# An antibody Fv against a HicB-like antitoxin domain

A phenylalanine on a helix, its aromatic ring set among mostly polar neighbours, was the most distinctive residue of this site. The target was a HicB-like antitoxin of toxin-antitoxin system domain-containing protein, and the binder was an antibody Fv.

Target sequence: MRQYKIIVEKHPDGYVAYPLGLKGIVVGQGDTYDEALSDVKSAIRFHIESFGEDILETEPPILEVFVAETKI

Starting Fv: VH: QVQLVQSGAEVKKPGSSVKVSCKASGGNITKFYIHWVRQAPGQGLEWIGRISPDAGYTNYNQKFKGRATITADKSTSTAYMELSSLRSEDTAVYYCARSERIDYRARYYWGQGTLVTVSS VL: QIQLTQSPSSLSASVGDRVTITCSASSSRESIYWYQQKPGKAPKAWIYYTSNLESGVPSRFSGSGSGTDYTLTISSLQPEDFATYYCQQKYLVRLTFGGGTKVEIK

Structure prediction before any mutation:
């Protein structure tokens, strides 16, 4: 069983979830945080079953993610 | 290729309910999101809602919340849309459409449509 | 809240004409999809992701645009192209459709 680091974005009209480094390849969506998270877990499982795990490992692992705010 | 085959036309009285089916032929419905869209005579397309059969969540256009119920039966690869408290304005062709789950750039494939006529 | 304004609502054209249909989104979110629908038939997916033709769509069709403004163009109209065309946008879990453009024979 492989762990995935999941980003969940809150948008004005819903939620988008994706594993780090795979946005644009595997996404989940929903009206709530839990729905989007459940949807992305399902999407990851489907991709593994259809294309194997190798397609999800095209990028080096992301060790940590930090959220920062800056002004320009 | 997975085809969506819908149930036949129905004639309903105002105040009753209708349940339209959408069978995924040649594949597994859990591979898709299933959307429901309707088109009243001479009118455009109106999104009713969707289901993720694998994740089990449904989402509705607010206009239909409380009247529409979308479900799926994974064992028969069939999705359903039930609309209650029917009015004459609900007369329309009801379509199901599938979108792929492997990439957020969805592509859509439609069923043949089901005419629901609401008349007294 | 995404709204799609499609114009014109209808047009009359002759075989061989260049036809352009526009779709304007109230906000820029994701790419636009186009559908062709003939009377009594389900809508057919025609163009996906703004500019990609679905399998079997003739090369005289093209799609373009970005941000809030999108077009479907038929370079030389053929008899089989007389239909209603819809644009569609996906925003999160929801779909929104344009009002349609009916292309009729002149």
């Amino acid at each position: 069983m492989r762990q995935y680091k999941i980003i969940v974005e809150k948008h004005p009209d819903g939620y988008v979830a994706y594993p780090l480094g795979l946005k644009g390849i595997v996404v989940g969506q929903g009206d709530t945080y839990d729905e989007a998270l459940s949807d992305v877990k399902s999407a990851i499982r489907f991709h593994i079953e259809s294309f194997g795990e190798d397609i999800l490992e095209t990028e080096p692992p992301i060790l940590e993610v930090f959220v920062a705010e800056t002004k320009i | 290729q997975v085809q969506l085959v819908q149930s036949g036309a129905e004639v309903k009285k105002p105040g009753s309910s209708v349940k339209v089916s959408c069978k995924a032929s040649g594949g597994n419905i859990t591979k898709f999101y299933i959307h429901w869209v309707r088109q009243a005579p001479g009118q455009g397309l109106e999104w009713i809602g969707r289901i993720s059969p694998d994740a089990g969540y449904t989402n509705y256009n607010q206009k239909f919340k409380g009247r529409a119920t979308i479900t799926a039966d994974k064992s028969t690869s069939t999705a359903y849309m039930e609309l209650s408290s029917l009015r004459s304005e609900d007369t329309a062709v009801y379509y199901c459409a599938r979108s792929e789950r492997i990439d957020y750039r969805a592509r859509y494939y439609w069923g043949q449509g089901t005419l629901v006529t609401v008349s007294s | 809240q995404i709204q799609l304004t499609q114009s014109p609502s209808s047009l009359s054209a002759s075989v061989g004409d260049r036809v352009t249909i526009t779709c304007s989104a109230s906000s820029s979110r994701e790419s636009i999809y186009w559908y062709q629908q003939k009377p009594g038939k389900a809508p057919k997916a025609w163009i996906y992701y703004t500019s990609n033709l679905e399998s079997g769509v003739p090369s005289r069709f093209s799609g373009s645009g970005s941000g809030t403004d999108y077009t479907l163009t038929i370079s030389s109209l053929q008899p089989e192209d007389f239909a209603t065309y819809y644009c569609q946008q996906k925003y999160l879990v929801r779909l929104t459709f344009g009002g349609g453009t009916k292309v009729e024979i002149k």

Every structure and change in binding described here was predicted, not measured. Numbering runs sequentially along each chain, without an antibody scheme, and binder residues are labelled heavy or light.

The phenylalanine, target F46, shared its helix with E35, S38, D39, S42 and R45. In the starting design the heavy chain covered this helix, while the light chain met the strands and loops around target D13, Q29 and D31. Each round was compared with the parent sequence, the best design up to that point.

## 1. Heavy A55->S

In the computational screen, heavy A55->S was predicted to strengthen binding. The alanine, in CDR-H2, had only grazed target S38, D39 and S42, and the serine grazed S38 alone. A hydroxyl may suit such polar surroundings, but no new contact explained the gain. The substitution was carried forward.

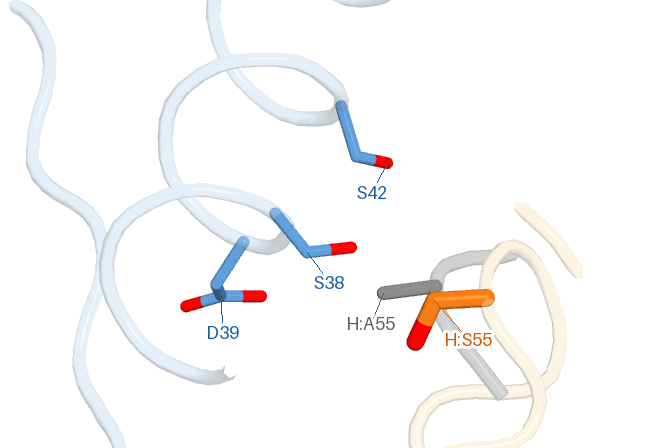
Heavy A55->S, with the old side chain in gray, the new one in orange, and target S38, D39 and S42 in blue. These views use one predicted model apiece and draw its polar contacts as dashes; the description keeps to bonds found in a majority of the models.

## 2. Heavy T30->I, R101->L and I102->G

This round examined heavy T30->I, R101->L and I102->G, and the prediction was enhanced binding. In CDR-H1, isoleucine reached target F46, where threonine had made no lasting contact. In CDR-H3, heavy 101 traded a salt bridge with target D39 and a hydrogen bond to S42 for packing against S42, A43 and F46. Heavy 102 gave up packing against target F46 and F51, and as glycine formed a backbone-to-backbone hydrogen bond with V27.

Aliphatic side chains suit an aromatic ring, and glycine lets a main chain approach closely, although no single substitution could be credited. All three entered the parent sequence.

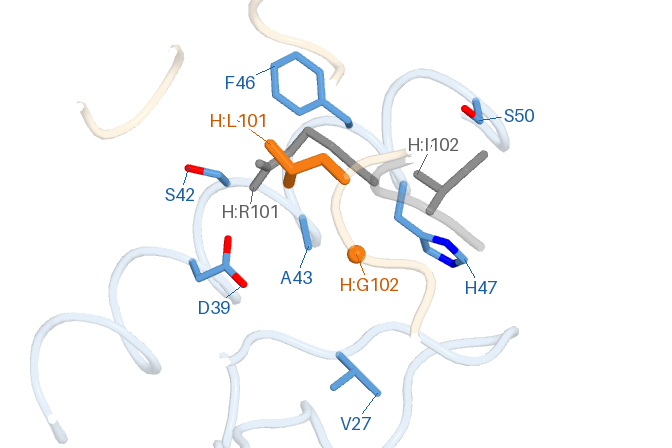
Heavy R101->L and I102->G among target V27, D39, S42, A43 and F46.

## 3. Heavy I30->M, Y57->R and L101->M

Predicted binding of the target deteriorated after heavy I30->M, Y57->R and L101->M. Heavy M30 still lay against target F46. In CDR-H2, arginine kept the tyrosine's packing with target E35 and S38 and added a hydrogen bond to S38. Heavy M101 retained target S42 and F46 but lost A43. That loss, or the cost of ordering three flexible side chains, may have outweighed the new bond. The parent sequence stood.

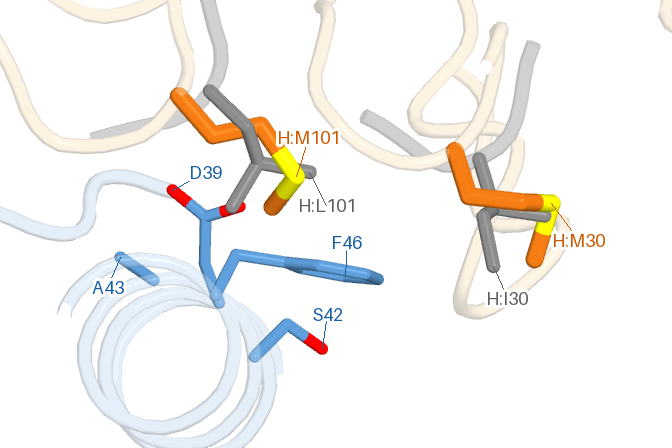
Heavy L101->M and I30->M beside target D39, S42, A43 and F46.

## 4. Heavy G102->R

Binding was evaluated for heavy G102->R, which was predicted to hurt it severely. The arginine rested against target H47, and light L92 picked up target Q29, but the main-chain hydrogen bond to target V27 disappeared. A large side chain probably kept CDR-H3 from coming close enough to pair backbones. Glycine was retained.

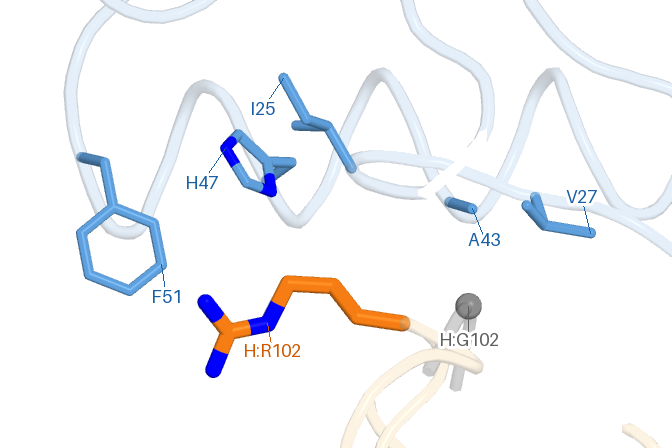
Heavy G102->R with target I25, V27, A43, H47 and F51.

## 5. Heavy K31->Y and L101->R, light E30->S

According to the structural model, heavy K31->Y and L101->R with light E30->S greatly decreased binding. Heavy 31 stayed against target F46, exchanging a salt bridge with E49 for a hydrogen bond. Light 30, in CDR-L1, lost a faint contact with target Q29.

Arginine at heavy 101 recovered its polar bonds to target D39 and S42 at the expense of the leucine's packing. Heavy I30 and D54 also left target F46, and heavy Y104 left target V27. The pattern suggested that a salt bridge was poor compensation for nonpolar contact here, though the substitutions were not separated. None was kept.

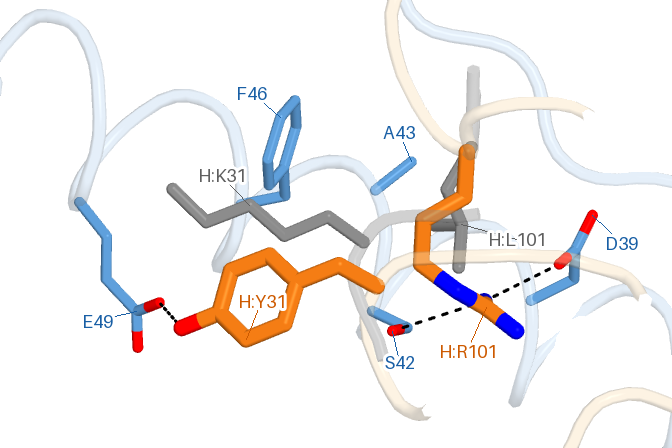
Heavy L101->R and K31->Y alongside target D39, S42, F46 and E49.

## 6. Light V93->L

Light V93->L was predicted to weaken binding sharply. Valine, in CDR-L3, had fitted against target Q29 and G30, whereas leucine met only Q29. Heavy N59 gained packing with target D31 but lost its hydrogen bond to E35. Light K90 lost its bond to target Q29, and light L92 parted from target D13. The longer side chain seemed to fit poorly against the strand and disturb its neighbours, and valine stayed.

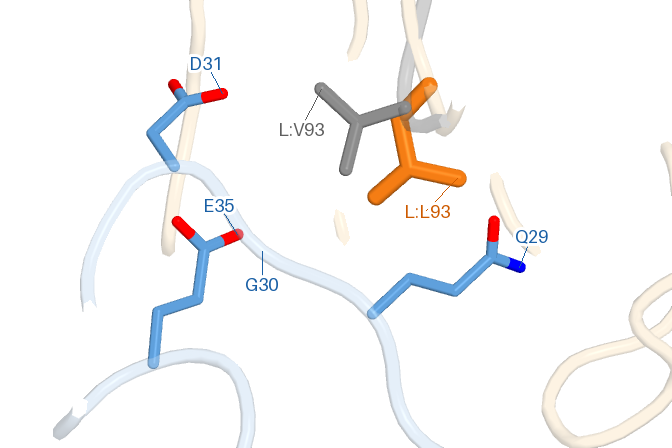
Light V93->L near target Q29, G30, D31 and E35.

## 7. Heavy D54->G and Y104->F, light R94->K

For heavy D54->G and Y104->F with light R94->K, the prediction was greatly reduced binding. Glycine at heavy 54, in CDR-H2, abandoned a hydrogen bond to target S42, a salt bridge with R45 and packing against S42 and F46. Lysine at light 94 failed to keep the salt bridge with target D31 and merely brushed D13. Heavy F104 preserved the tyrosine's contacts with target I25 and V27 and added G24.

Light L92 gained target V16, but heavy N59, light K90 and light V93 lost interactions with target E35, Q29 and G30, respectively. The forfeited polar contacts were plausible causes, and the parent sequence was unchanged.

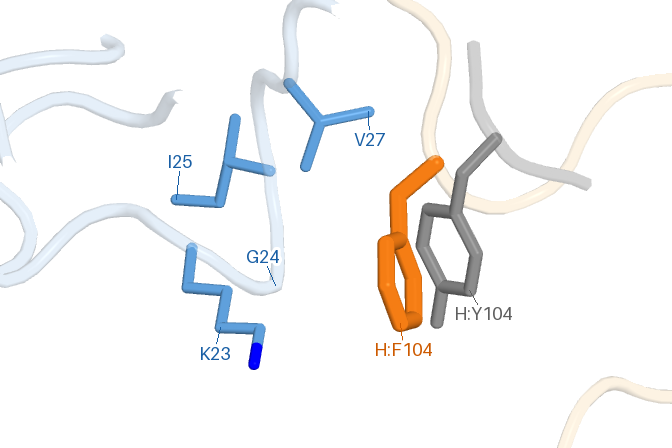
Heavy Y104->F beside target K23, G24, I25 and V27.

## 8. Heavy Y104->P

Modelled binding of the target improved after heavy Y104->P. Proline lay against target I25 and V27, as tyrosine had, and light E30 gained a hydrogen bond to target Q29. These aliphatic target residues apparently needed no aromatic partner. Because proline restricts the backbone, it may have steadied CDR-H3 in its bound shape. It joined the parent sequence.

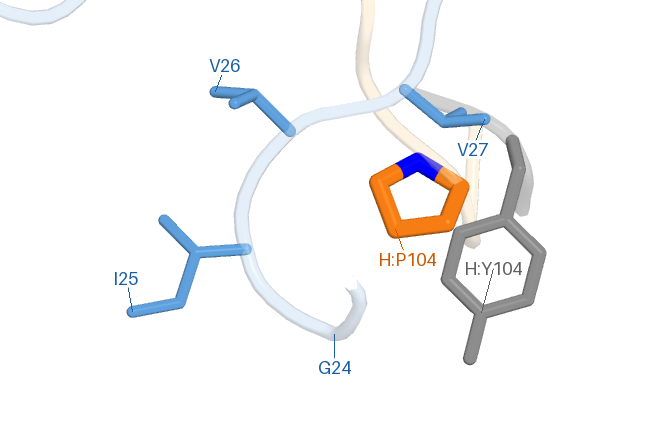
Heavy Y104->P with target G24, I25, V26 and V27.

## 9. Heavy I30->V

Heavy I30->V was evaluated and neither helped nor hurt predicted binding. Both branched side chains packed against target F46, so the extra carbon of isoleucine appeared dispensable. The parent sequence kept isoleucine.

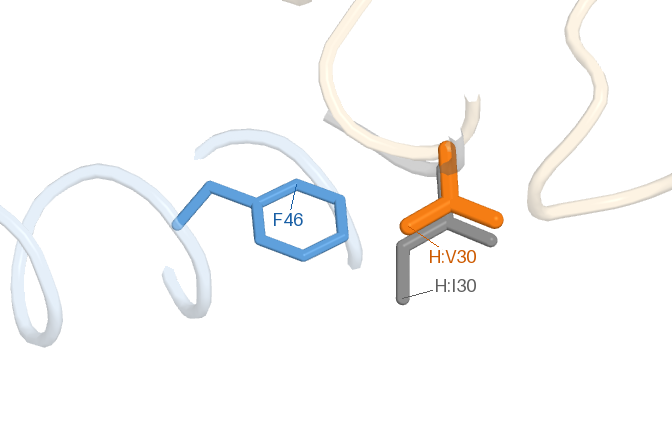
Heavy I30->V next to target F46.

## 10. Heavy L101->P

In the structural model, heavy L101->P decreased binding by a wide margin. Leucine had covered target S42, A43 and F46, while proline only skimmed the latter two. Heavy I30 also lost target F46, and heavy P104 lost target I25 and V27. Proline probably lacked the reach needed here and may have bent the loop away. It was not adopted.

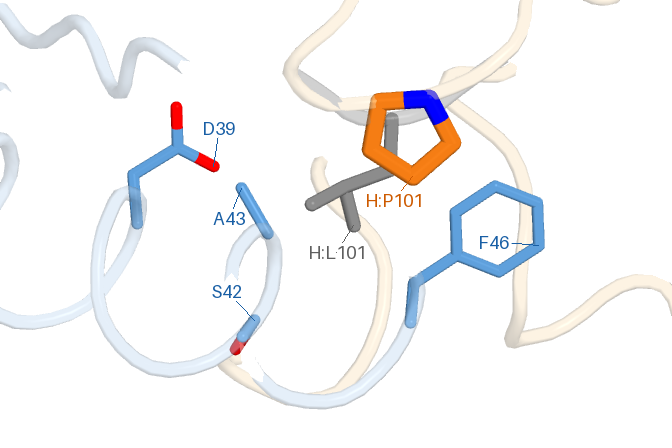
Heavy L101->P with target D39, S42, A43 and F46.

## 11. Heavy D54->N, L101->T and G102->A

In the screen, heavy D54->N, L101->T and G102->A were together predicted to weaken binding greatly. Asparagine kept the hydrogen bond to target S42 and the packing with F46, but not the salt bridge with R45. Threonine replaced the leucine's packing with glancing contacts to target V27, A43 and F46. Alanine lost the backbone bond to target V27 and only grazed I25, V26, A43 and H47. Each position gave something up, so this round alone could not apportion the loss. All three were discarded.

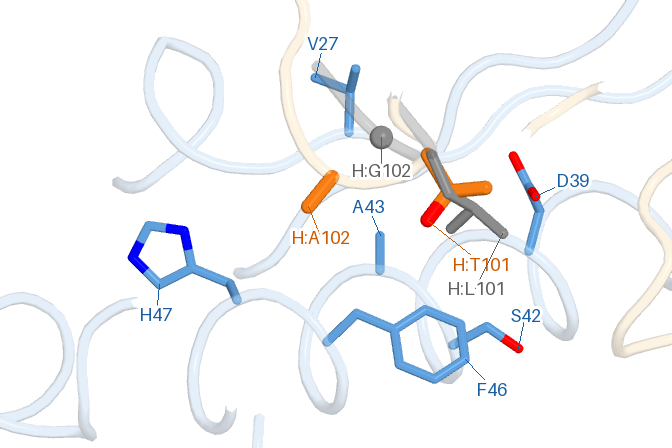
Heavy G102->A and L101->T among target V27, S42, A43, F46 and H47.

## 12. Heavy D54->N

Heavy D54->N was then examined alone, and the prediction was essentially unchanged binding. The amide again preserved the contacts with target S42 and F46. The salt bridge with target R45 vanished, as did the bond from light E30 to target Q29, so neither seemed essential. By inference, the loss in round 11 arose mainly from one or both CDR-H3 substitutions. Aspartate remained in the parent sequence.

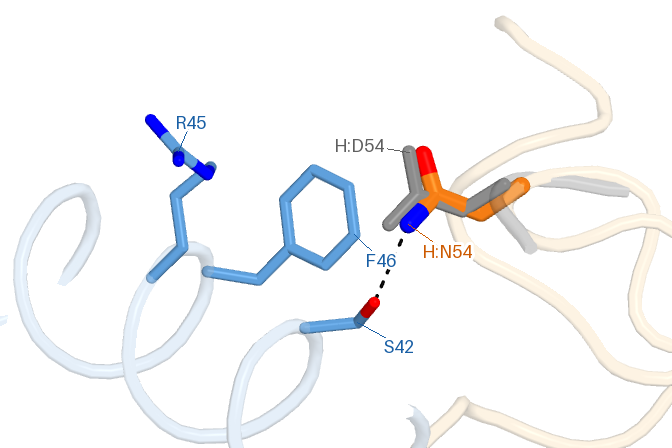
Heavy D54->N beside target S42, R45 and F46.

## 13. Heavy K31->Y and L101->P, light T50->A

After heavy K31->Y and L101->P with light T50->A, computed binding deteriorated steeply. In the parent sequence, heavy K31 and L101 both touched target F46, with the leucine also covering S42 and A43. Light T50, in CDR-L2, had no stable partner. The variant could not be placed reliably on the target, so its contacts were unknown. Round 10 made the proline the likeliest cause, and nothing was carried forward.

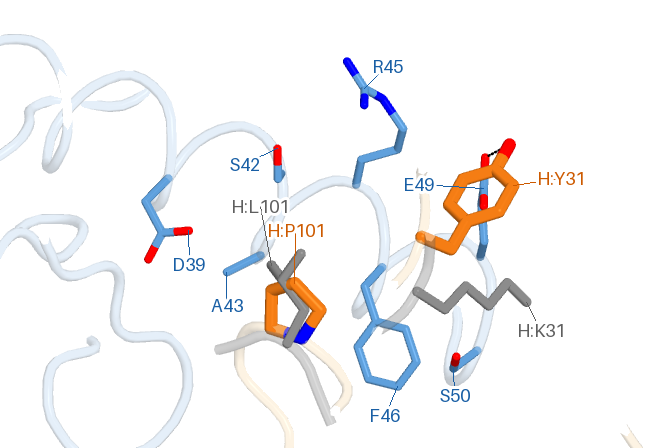
Heavy L101->P and K31->Y shown with target S42, A43, F46 and E49.

## 14. Heavy D54->K

Binding was computed for heavy D54->K, which hurt it badly. Aspartate had engaged target S42, R45 and F46, but the lysine variant yielded no trustworthy bound arrangement. Since neutral asparagine had been tolerated, loss of the negative charge was an unlikely explanation. A long, positive side chain may instead have been repelled by target R45 or crowded the helix. Aspartate stayed.

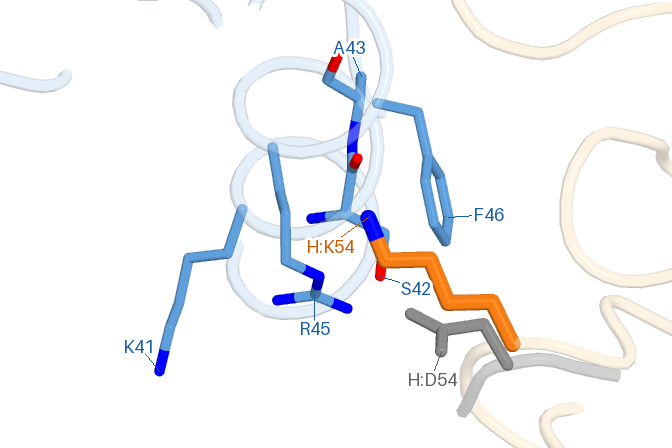
Heavy D54->K, with the variant laid onto the earlier design's pose, near target K41, S42, R45 and F46.

## 15. Heavy K31->Y

According to the model, heavy K31->Y alone left binding largely unaffected. Tyrosine kept the lysine's contact with target F46 and added packing and a hydrogen bond with E49. Heavy D54 gained packing with target S42, heavy E100 reached target F46, and light R29 bonded to target H11. However, heavy I30 and D54 came off target F46, and light E30 lost its bond to target Q29.

Gains and losses apparently cancelled, which also made this tyrosine an unlikely main cause in rounds 5 and 13. Lysine was retained.

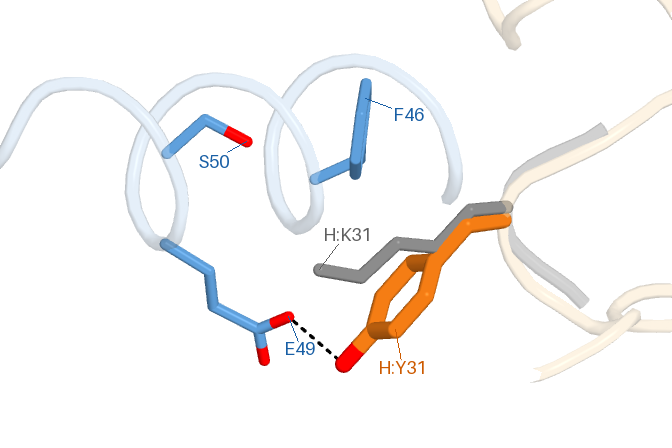
Heavy K31->Y with target F46, E49 and S50.

## 16. Light R94->P

Light R94->P was predicted to weaken binding drastically. The CDR-L3 arginine had formed a salt bridge with target D31, and no dependable complex emerged for the variant. Proline cannot supply that charge and may also have distorted the loop. The parent sequence stood.

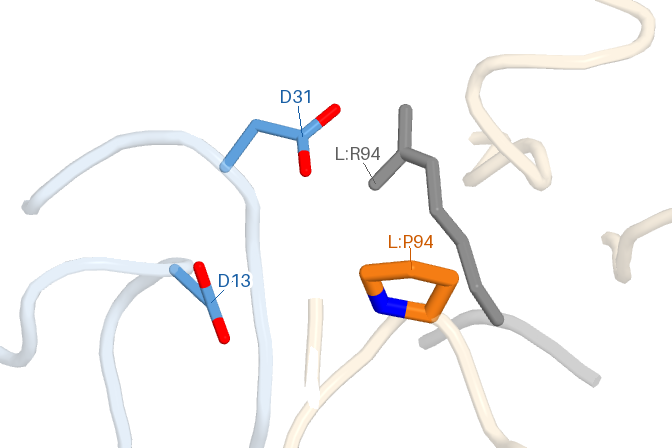
Light R94->P shown with target D13 and D31.

## 17. Light R94->W

For light R94->W, the predicted call was reduced binding. Tryptophan lay against target D13 instead of pairing with D31, and light E30 lost its hydrogen bond to target Q29. Aromatic bulk seemed an inadequate replacement for the salt bridge. Lysine had also missed target D31 in round 7, hinting that arginine's reach and geometry mattered along with its charge. Arginine was kept.

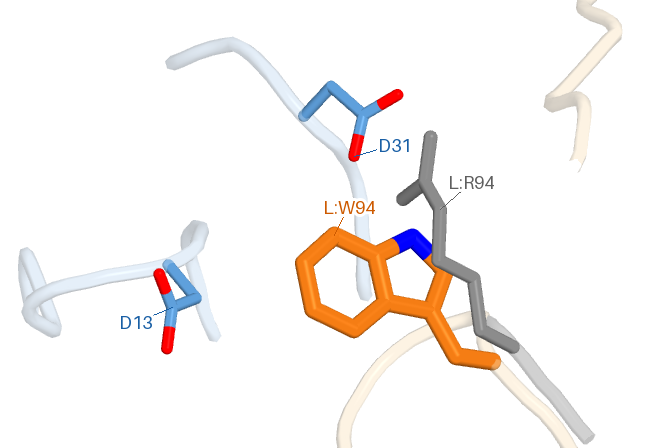
Light R94->W near target D13 and D31.

## 18. Heavy R50->M

Predicted binding of the target deteriorated after heavy R50->M. This CDR-H2 arginine had paired with target E35, whereas methionine found no persistent partner. Heavy S52 and S55 gained hydrogen bonds to target D39, and heavy D54 gained packing with target S42. Against that, heavy N59 lost its bond to target E35, and light E30 and K90 lost theirs to target Q29. The salt bridge may therefore have supported a polar network spanning both chains. The substitution was not kept.

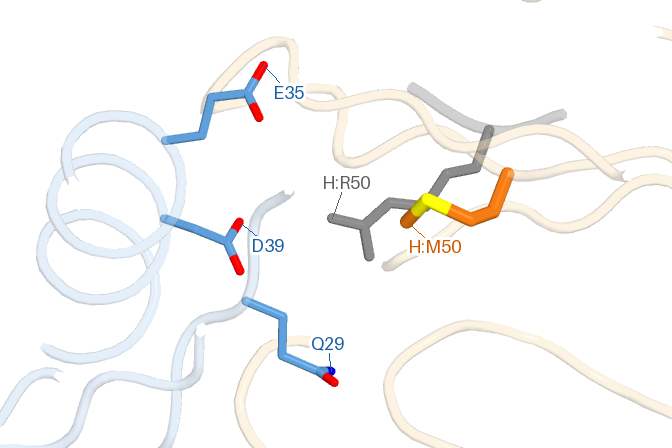
Heavy R50->M with target Q29, E35 and D39.

## The best-ranked design

The best design of the series came from round 8 and carried heavy T30->I, A55->S, R101->L, I102->G and Y104->P. It was predicted to bind far better than the starting Fv, and its interface was modelled with confidence.

Final Fv: VH: QVQLVQSGAEVKKPGSSVKVSCKASGGNIIKFYIHWVRQAPGQGLEWIGRISPDSGYTNYNQKFKGRATITADKSTSTAYMELSSLRSEDTAVYYCARSELGDPRARYYWGQGTLVTVSS VL: QIQLTQSPSSLSASVGDRVTITCSASSSRESIYWYQQKPGKAPKAWIYYTSNLESGVPSRFSGSGSGTDYTLTISSLQPEDFATYYCQQKYLVRLTFGGGTKVEIK

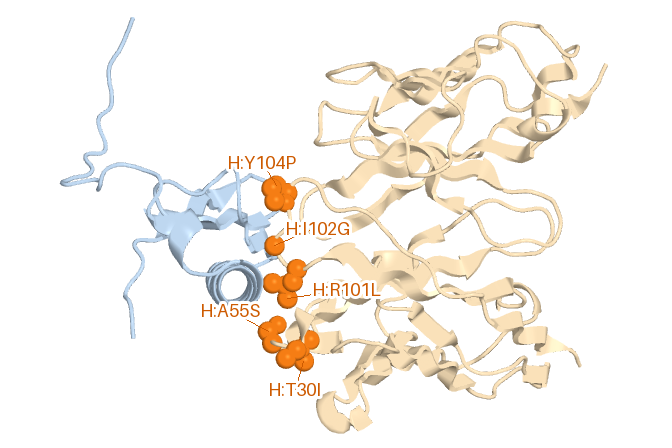
The whole final complex, with the target in pale blue, the binder in pale orange and the side chains that differ from the start as orange spheres.

## What this target wanted from a binder

The predictions favored nonpolar cover around target F46, with leucine at heavy 101 and isoleucine or valine at heavy 30, while heavy 31 accepted lysine or tyrosine. Beside target I25 and V27, they favored glycine at heavy 102 for backbone pairing and proline at heavy 104.

Along the polar part of the helix, they favored aspartate or asparagine at heavy 54 and serine over alanine at heavy 55. The acidic target residues E35 and D31 were best met by arginines at heavy 50 and light 94, and target Q29 and G30 by a compact valine at light 93.

The predictions argued against arginine at heavy 102, proline at heavy 101, lysine at heavy 54, leucine at light 93 and removal of either salt-bridging arginine. Other replacements for heavy L101 and G102 also fared poorly, although they were tried only in combination.